# Changes to a nanobody against a DUF3592 domain-containing protein

Target, a DUF3592 domain-containing protein: MEKETMGTVISVTKQWWLKVNRKPVRAHAMDGAAFPHTIKVKYTIDGKEYICRKWIGAGNKIPDKGTTIKVTYCEDNPSKARIEL

Starting nanobody, numbered sequentially: QVQLVETGGGLVQPGGSLRLSCTASGFTEYNYFMTWYRQAPGKQRELVAVIETFEGETNYTDSVRGRFTISRDNTKNMVYLQMNSLKPEDTAVYYCNVDFSDSWGQGTQVTVSS

All structures and outcomes here came from comparing computed models, not from measurements.

## Glutamine in place of Tyr30

With glutamine in place of Tyr30 in CDR1, predicted association was disfavored relative to the starting design, the first reference. Tyrosine had rested against target Ser79 and Lys80, whereas glutamine reached only Lys80, suggesting that a broad ring covered this loop better. Binder Glu57 and Thr61 also lost their contacts with target Trp55 and Trp17, respectively.

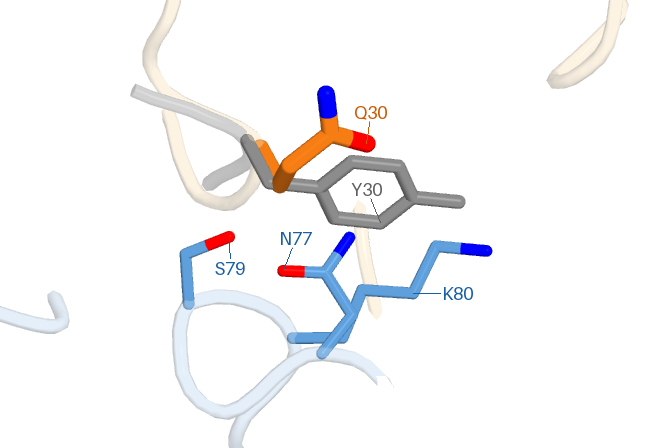
Glutamine (orange) in place of Tyr30 (gray), with target Asn77, Ser79 and Lys80 (blue). In every panel, a dashed line is a polar contact in that particular model; the text counts only contacts that most of the models share.

## Serine in place of Phe100

Given serine in place of Phe100 in CDR3, the binder was expected to bind far worse. The phenyl ring had lain against target Gln15, and the mutant could not be placed reliably. A small polar side chain may have supplied too little packing surface.

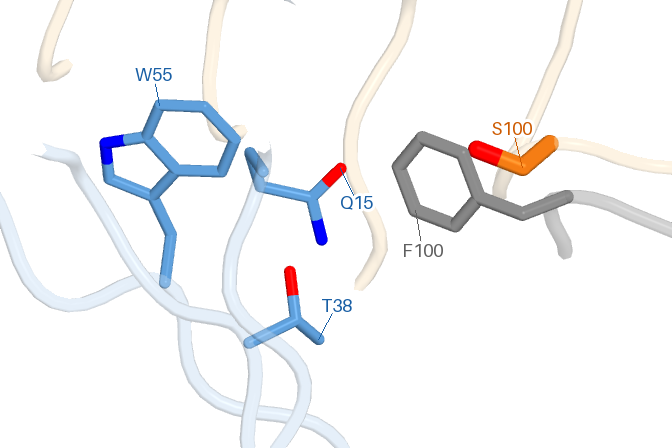
Serine in place of Phe100, with target Gln15, Thr38 and Trp55.

## Leucine in place of Glu29, proline in place of Asp99

Predicted affinity fell sharply with leucine at 29 and proline at 99. Both original acids had formed salt bridges with target Arg53, and no dependable pose remained. Lost charge pairing could explain this, as could proline constraining the CDR3 backbone.

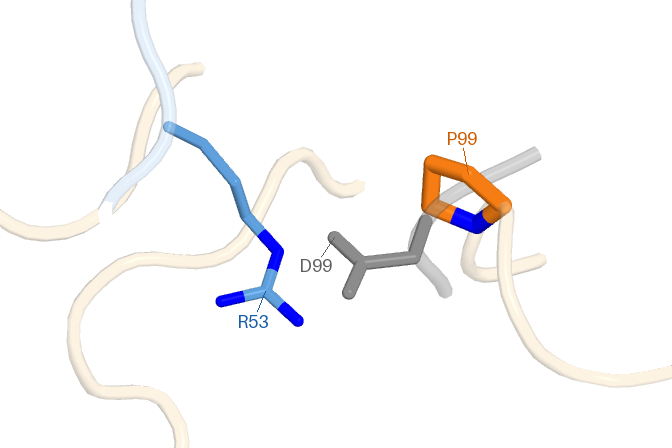
Proline in place of Asp99, overlaid on the reference pose with target Arg53.

## Leucine in place of Asn59

For the binder carrying leucine at 59 in CDR2, modelled association was strongly disfavored. Asparagine had sat against target Leu18 and Trp55, while the mutant had no clear placement. Those hydrophobic neighbors might seem to suit leucine, so the contacts alone did not explain the loss.

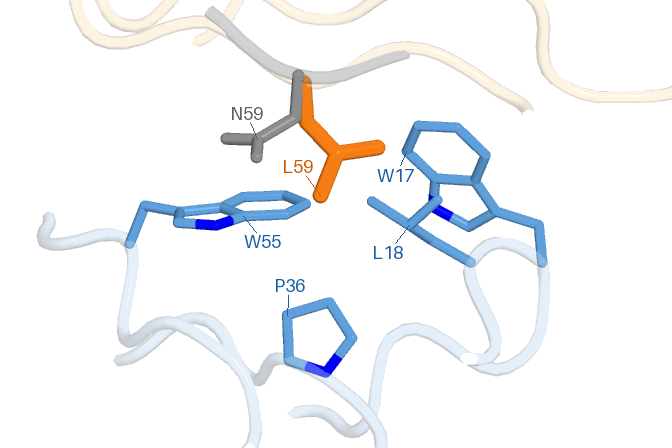
Leucine in place of Asn59, overlaid on the reference pose with target Trp17, Leu18 and Trp55.

## Valine in place of Asn59, leucine in place of Phe100

With valine at 59 and leucine at 100, the binder was predicted to bind much worse. No reliable complex emerged to replace the old packing on target Leu18, Trp55 and Gln15. Branched aliphatic groups may have fitted poorly where a flat amide and ring had been, though either change could have been responsible.

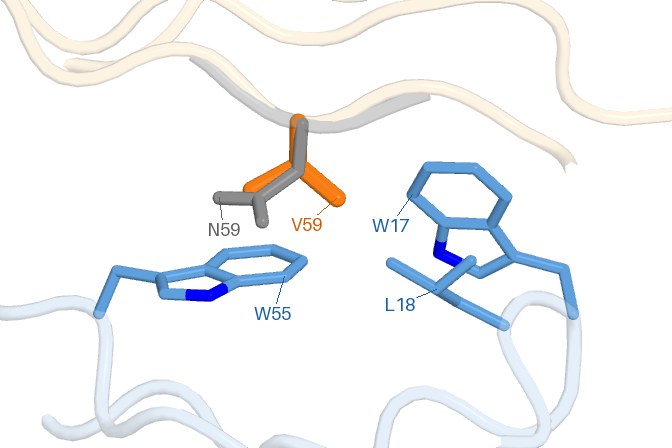
Valine in place of Asn59, overlaid on the reference pose with target Trp17, Leu18 and Trp55.

## Methionine in place of Asn59, tyrosine in place of Phe100

Computed affinity declined steeply with methionine at 59 and tyrosine at 100. Methionine offered flexibility at the position facing target Leu18 and Trp55, and tyrosine retained the ring that had met target Gln15, yet the pose was uncertain. Position 59 may have needed a compact polar group, but the added hydroxyl at 100 could also have hurt.

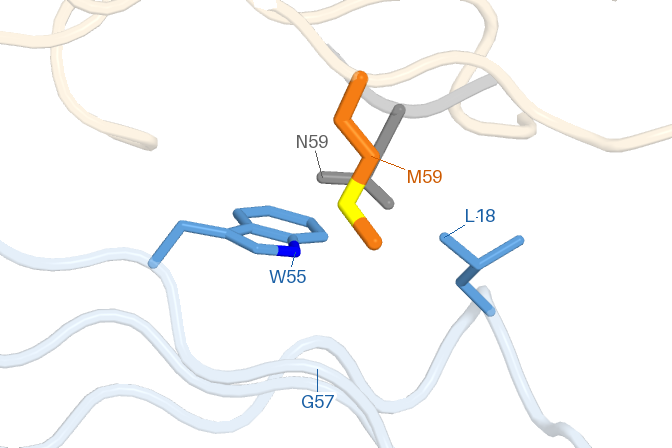
Methionine in place of Asn59, with target Leu18, Trp55 and Gly57.

## Alanine in place of Tyr32, glutamate in place of Phe100

Predicted association was heavily disfavored with alanine at 32 in CDR1 and glutamate at 100. Tyr32 had only grazed target Arg53, while Phe100 had contacted target Gln15. The mutant, which had no trustworthy pose, lost two rings and gained a charge, and those effects could not be separated.

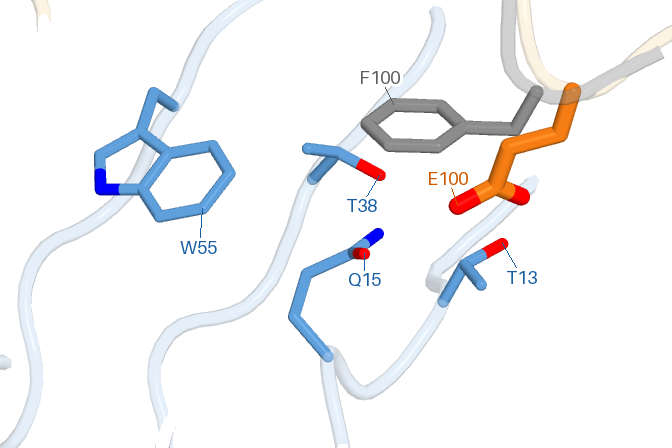
Glutamate in place of Phe100, overlaid on the reference pose with target Gln15, Thr38 and Trp55.

## Leucine in place of Glu29, arginine in place of Glu57

Given leucine at 29 and arginine at 57 in CDR2, the binder was expected to bind far more weakly. Glu29 had paired with target Arg53 and Glu57 had leaned on target Trp55, but the mutant's placement was unresolved. The shift toward positive charge plausibly clashed with a site rich in lysine and arginine.

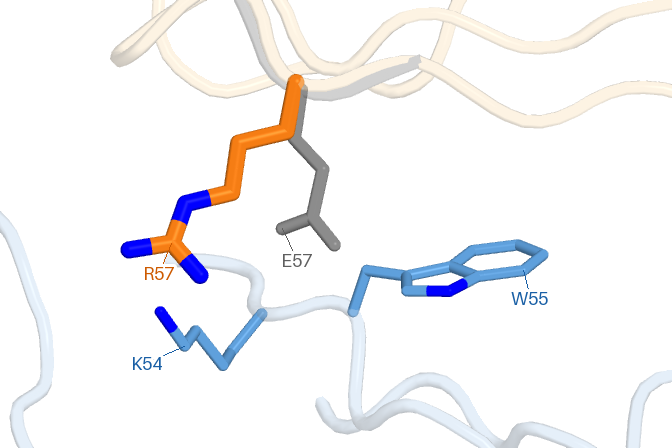
Arginine in place of Glu57, overlaid on the reference pose with target Lys54 and Trp55.

## Glutamine in place of Phe100

Predicted affinity declined with glutamine at 100. The ring that had met target Gln15 was gone, and the pose was unreliable. The penalty was smaller than with serine, perhaps because glutamine preserved more bulk.

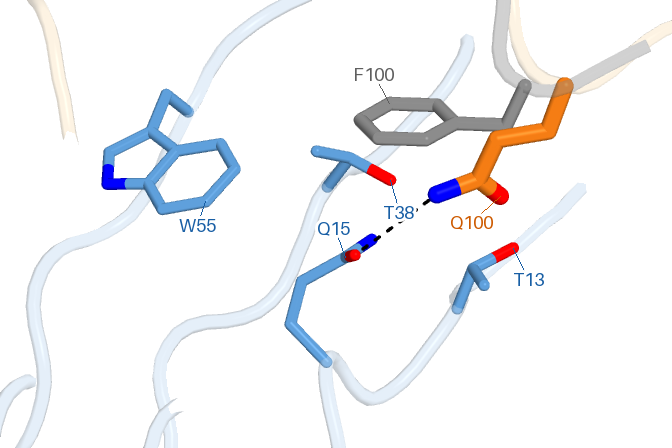
Glutamine in place of Phe100, with target Gln15, Thr38 and Trp55.

## Phenylalanine in place of Asn31

With phenylalanine at 31 in CDR1, modelled association was strongly favored, and this mutant became the reference. Asn31 had packed against target Arg53 and made backbone hydrogen bonds with it, yet phenylalanine held no consistent target contact.

Nearby, binder Glu29 switched its salt bridge from target Arg53 to Lys48 and settled against target Ser79, to which binder Tyr30 gained a backbone hydrogen bond. Binder Glu57 lost contact with target Trp55. The benefit therefore seemed indirect, possibly from reseating CDR1.

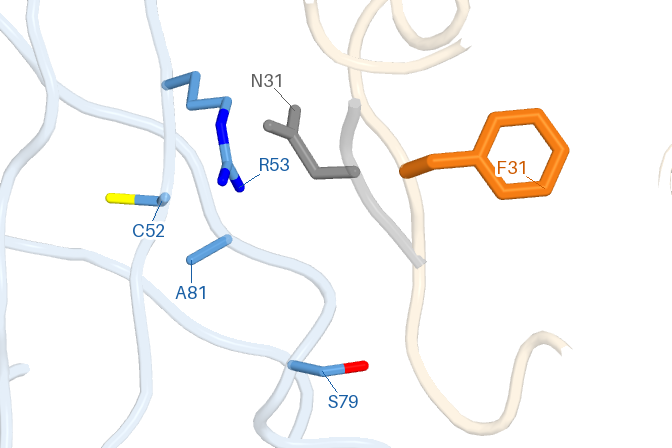
Phenylalanine in place of Asn31, with target Cys52, Arg53, Ser79 and Ala81.

## Tryptophan in place of Phe33, tyrosine in place of Phe54

Given tryptophan at 33 in CDR1 and tyrosine at 54 in CDR2, the binder was predicted to bind far worse than the new reference. Phe33 had nestled among target Thr38, Arg53, Lys54 and Trp55, and Phe54 against target Lys80 and Arg82. No convincing pose survived, perhaps because one or both larger side chains crowded the interface.

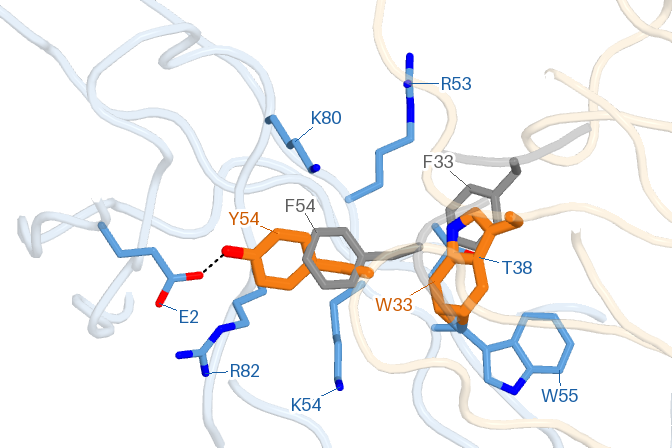
Tryptophan in place of Phe33 and tyrosine in place of Phe54, with target Arg53, Trp55, Lys80 and Arg82.

## Histidine in place of Tyr30, tryptophan in place of Phe100

Computed affinity dropped with histidine at 30 and tryptophan at 100. Histidine kept tyrosine's contacts with target Ser79 and Lys80. Tryptophan pressed against target Thr38 and Trp55, which Phe100 had only brushed in this reference, but binder Glu52 lost its own contact with that Trp55. The indole may have displaced a useful neighbor, or histidine may have packed less well.

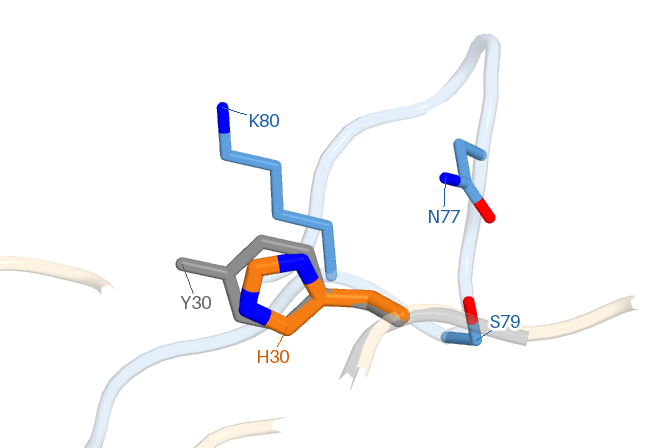
Histidine in place of Tyr30, with target Asn77, Ser79 and Lys80.

## Aspartate in place of Glu29, leucine in place of Phe54

For the binder carrying aspartate at 29 and leucine at 54, predicted association was favored, and both changes joined Phe31 in the reference. The shorter acid stayed against target Ser79 but gave up the salt bridge to target Lys48. Leucine preserved the packing on target Lys80 and Arg82. Neither the bridge nor the ring appeared essential, although the contacts did not reveal which change helped or why.

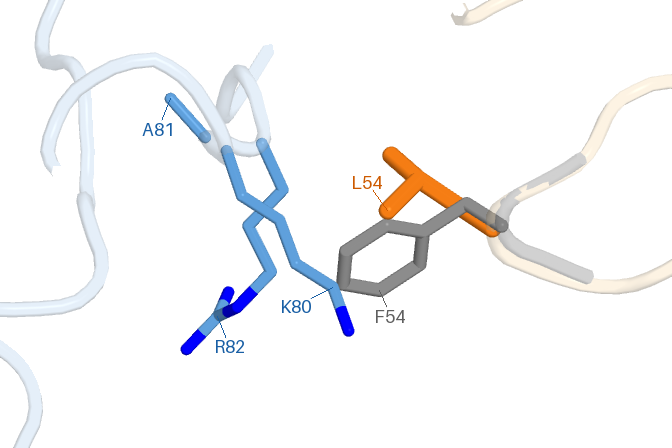
Leucine in place of Phe54, with target Lys80, Ala81 and Arg82.

## Lysine in place of Glu52

With lysine at 52 in CDR2, the binder was expected to bind much worse. Glutamate had lain against target Trp55, and the mutant could not be positioned reliably. Reversing the charge may have introduced repulsion from basic target residues such as Lys54.

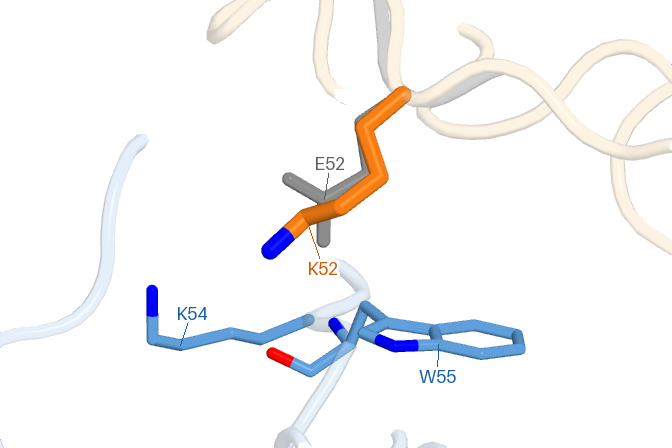
Lysine in place of Glu52, overlaid on the reference pose with target Lys54 and Trp55.

## Glutamine in place of Tyr32

Predicted affinity fell far below the reference with glutamine at 32. By this stage Tyr32 rested on target Cys52 and Arg53 and hydrogen-bonded to the backbone of target Ser79 and Ala81. Glutamine gave no dependable pose, probably lacking the reach and flat surface to do both jobs.

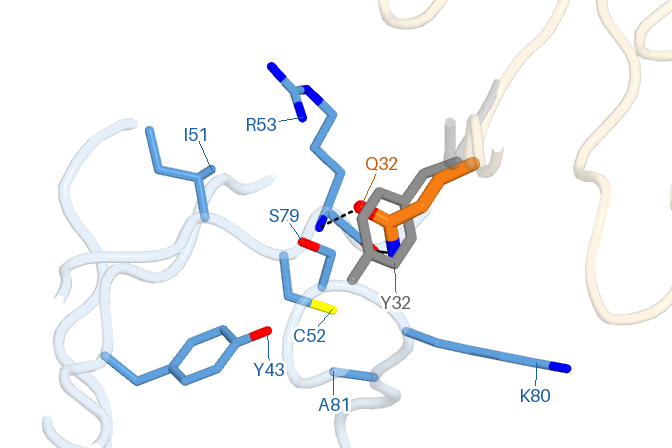
Glutamine in place of Tyr32, with target Cys52, Arg53, Ser79 and Ala81.

## Lysine in place of Tyr30

Modelled association was strongly disfavored with lysine at 30. Tyrosine had covered target Ser79 and Lys80, with a backbone hydrogen bond to the former, whereas the mutant's placement was uncertain. Losing the ring and putting a positive charge beside target Lys80 may both have contributed.

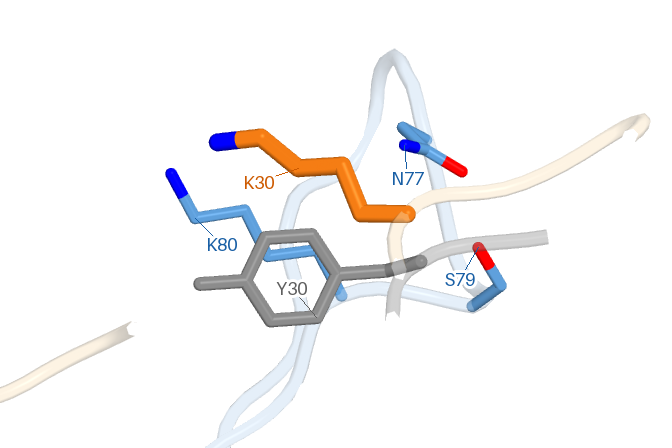
Lysine in place of Tyr30, overlaid on the reference pose with target Asn77, Ser79 and Lys80.

## Leucine in place of Tyr32

Given leucine at 32, the binder was predicted to bind far worse. No clear pose emerged, and leucine's side chain could not reproduce tyrosine's hydrogen bonds to target Ser79 and Ala81. Together with the glutamine result, this suggested that neither hydrophobicity nor polarity alone was enough.

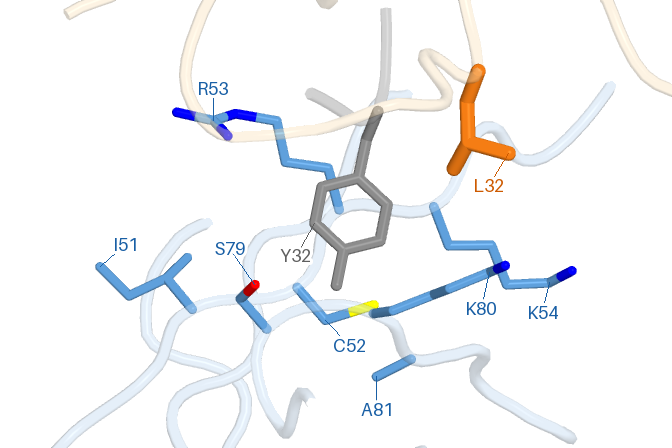
Leucine in place of Tyr32, with target Cys52, Arg53, Ser79 and Ala81.

## Glycine in place of Phe33, glutamate in place of Leu54

Computed affinity dropped sharply with glycine at 33 and glutamate at 54. Glycine removed the ring seated among target Thr38, Arg53, Lys54 and Trp55, while glutamate replaced a nonpolar contact with target Lys80 and Arg82. Either loss could have accounted for the unresolved pose.

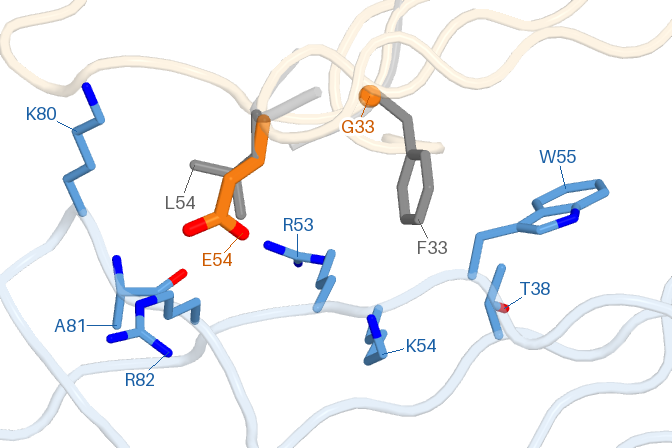
Glycine in place of Phe33 and glutamate in place of Leu54, overlaid on the reference pose with target Arg53, Trp55, Lys80 and Arg82.

## Aspartate in place of Leu54

With aspartate at 54, predicted association was disfavored. Leucine had touched target Lys80 and Arg82, but aspartate made no lasting contact despite its complementary charge. This position probably relied on packing against the hydrocarbon portions of those side chains.

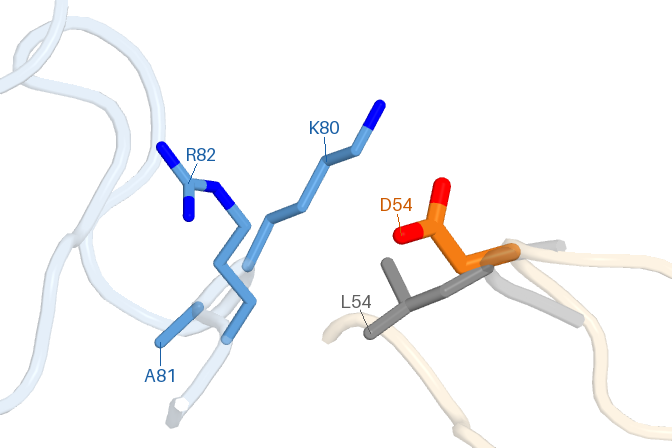
Aspartate in place of Leu54, with target Lys80, Ala81 and Arg82.

## The final design and what this target wants

The best design carried aspartate in place of Glu29, phenylalanine in place of Asn31 and leucine in place of Phe54. Its interface was modelled confidently, and it was predicted to bind far better than the start.

Final sequence: QVQLVETGGGLVQPGGSLRLSCTASGFTDYFYFMTWYRQAPGKQRELVAVIETLEGETNYTDSVRGRFTISRDNTKNMVYLQMNSLKPEDTAVYYCNVDFSDSWGQGTQVTVSS

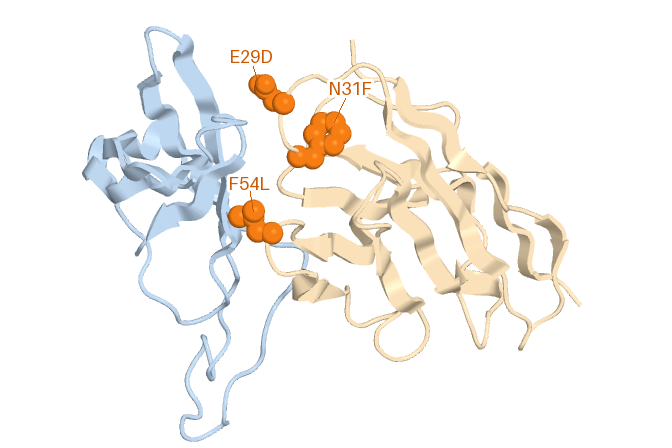
The final complex, with the target pale blue, the binder pale orange and the changed side chains as orange spheres.

The predictions favored an aromatic CDR1: Tyr30 on target Ser79 and Lys80, Tyr32 combining packing with hydrogen bonds to the target backbone, and Phe33 against the target strand from Arg53 to Trp55, though Phe33 was never changed alone. Phenylalanine at 31 gave the largest gain, apparently indirectly.

Elsewhere they favored a nonpolar side chain at 54, asparagine at 59 and acids at 29, 52 and 99, with Asp99 pairing with target Arg53. Of those acids, only Glu52 was tested alone. Binder Leu47, Val50 and Thr61 covered target Trp17 but were never varied, and Phe100 was best retained despite its light contacts.

The models argued against adding positive charge near this basic surface, removing the CDR1 rings, or placing an acid at 54 simply because the target offered lysine and arginine nearby.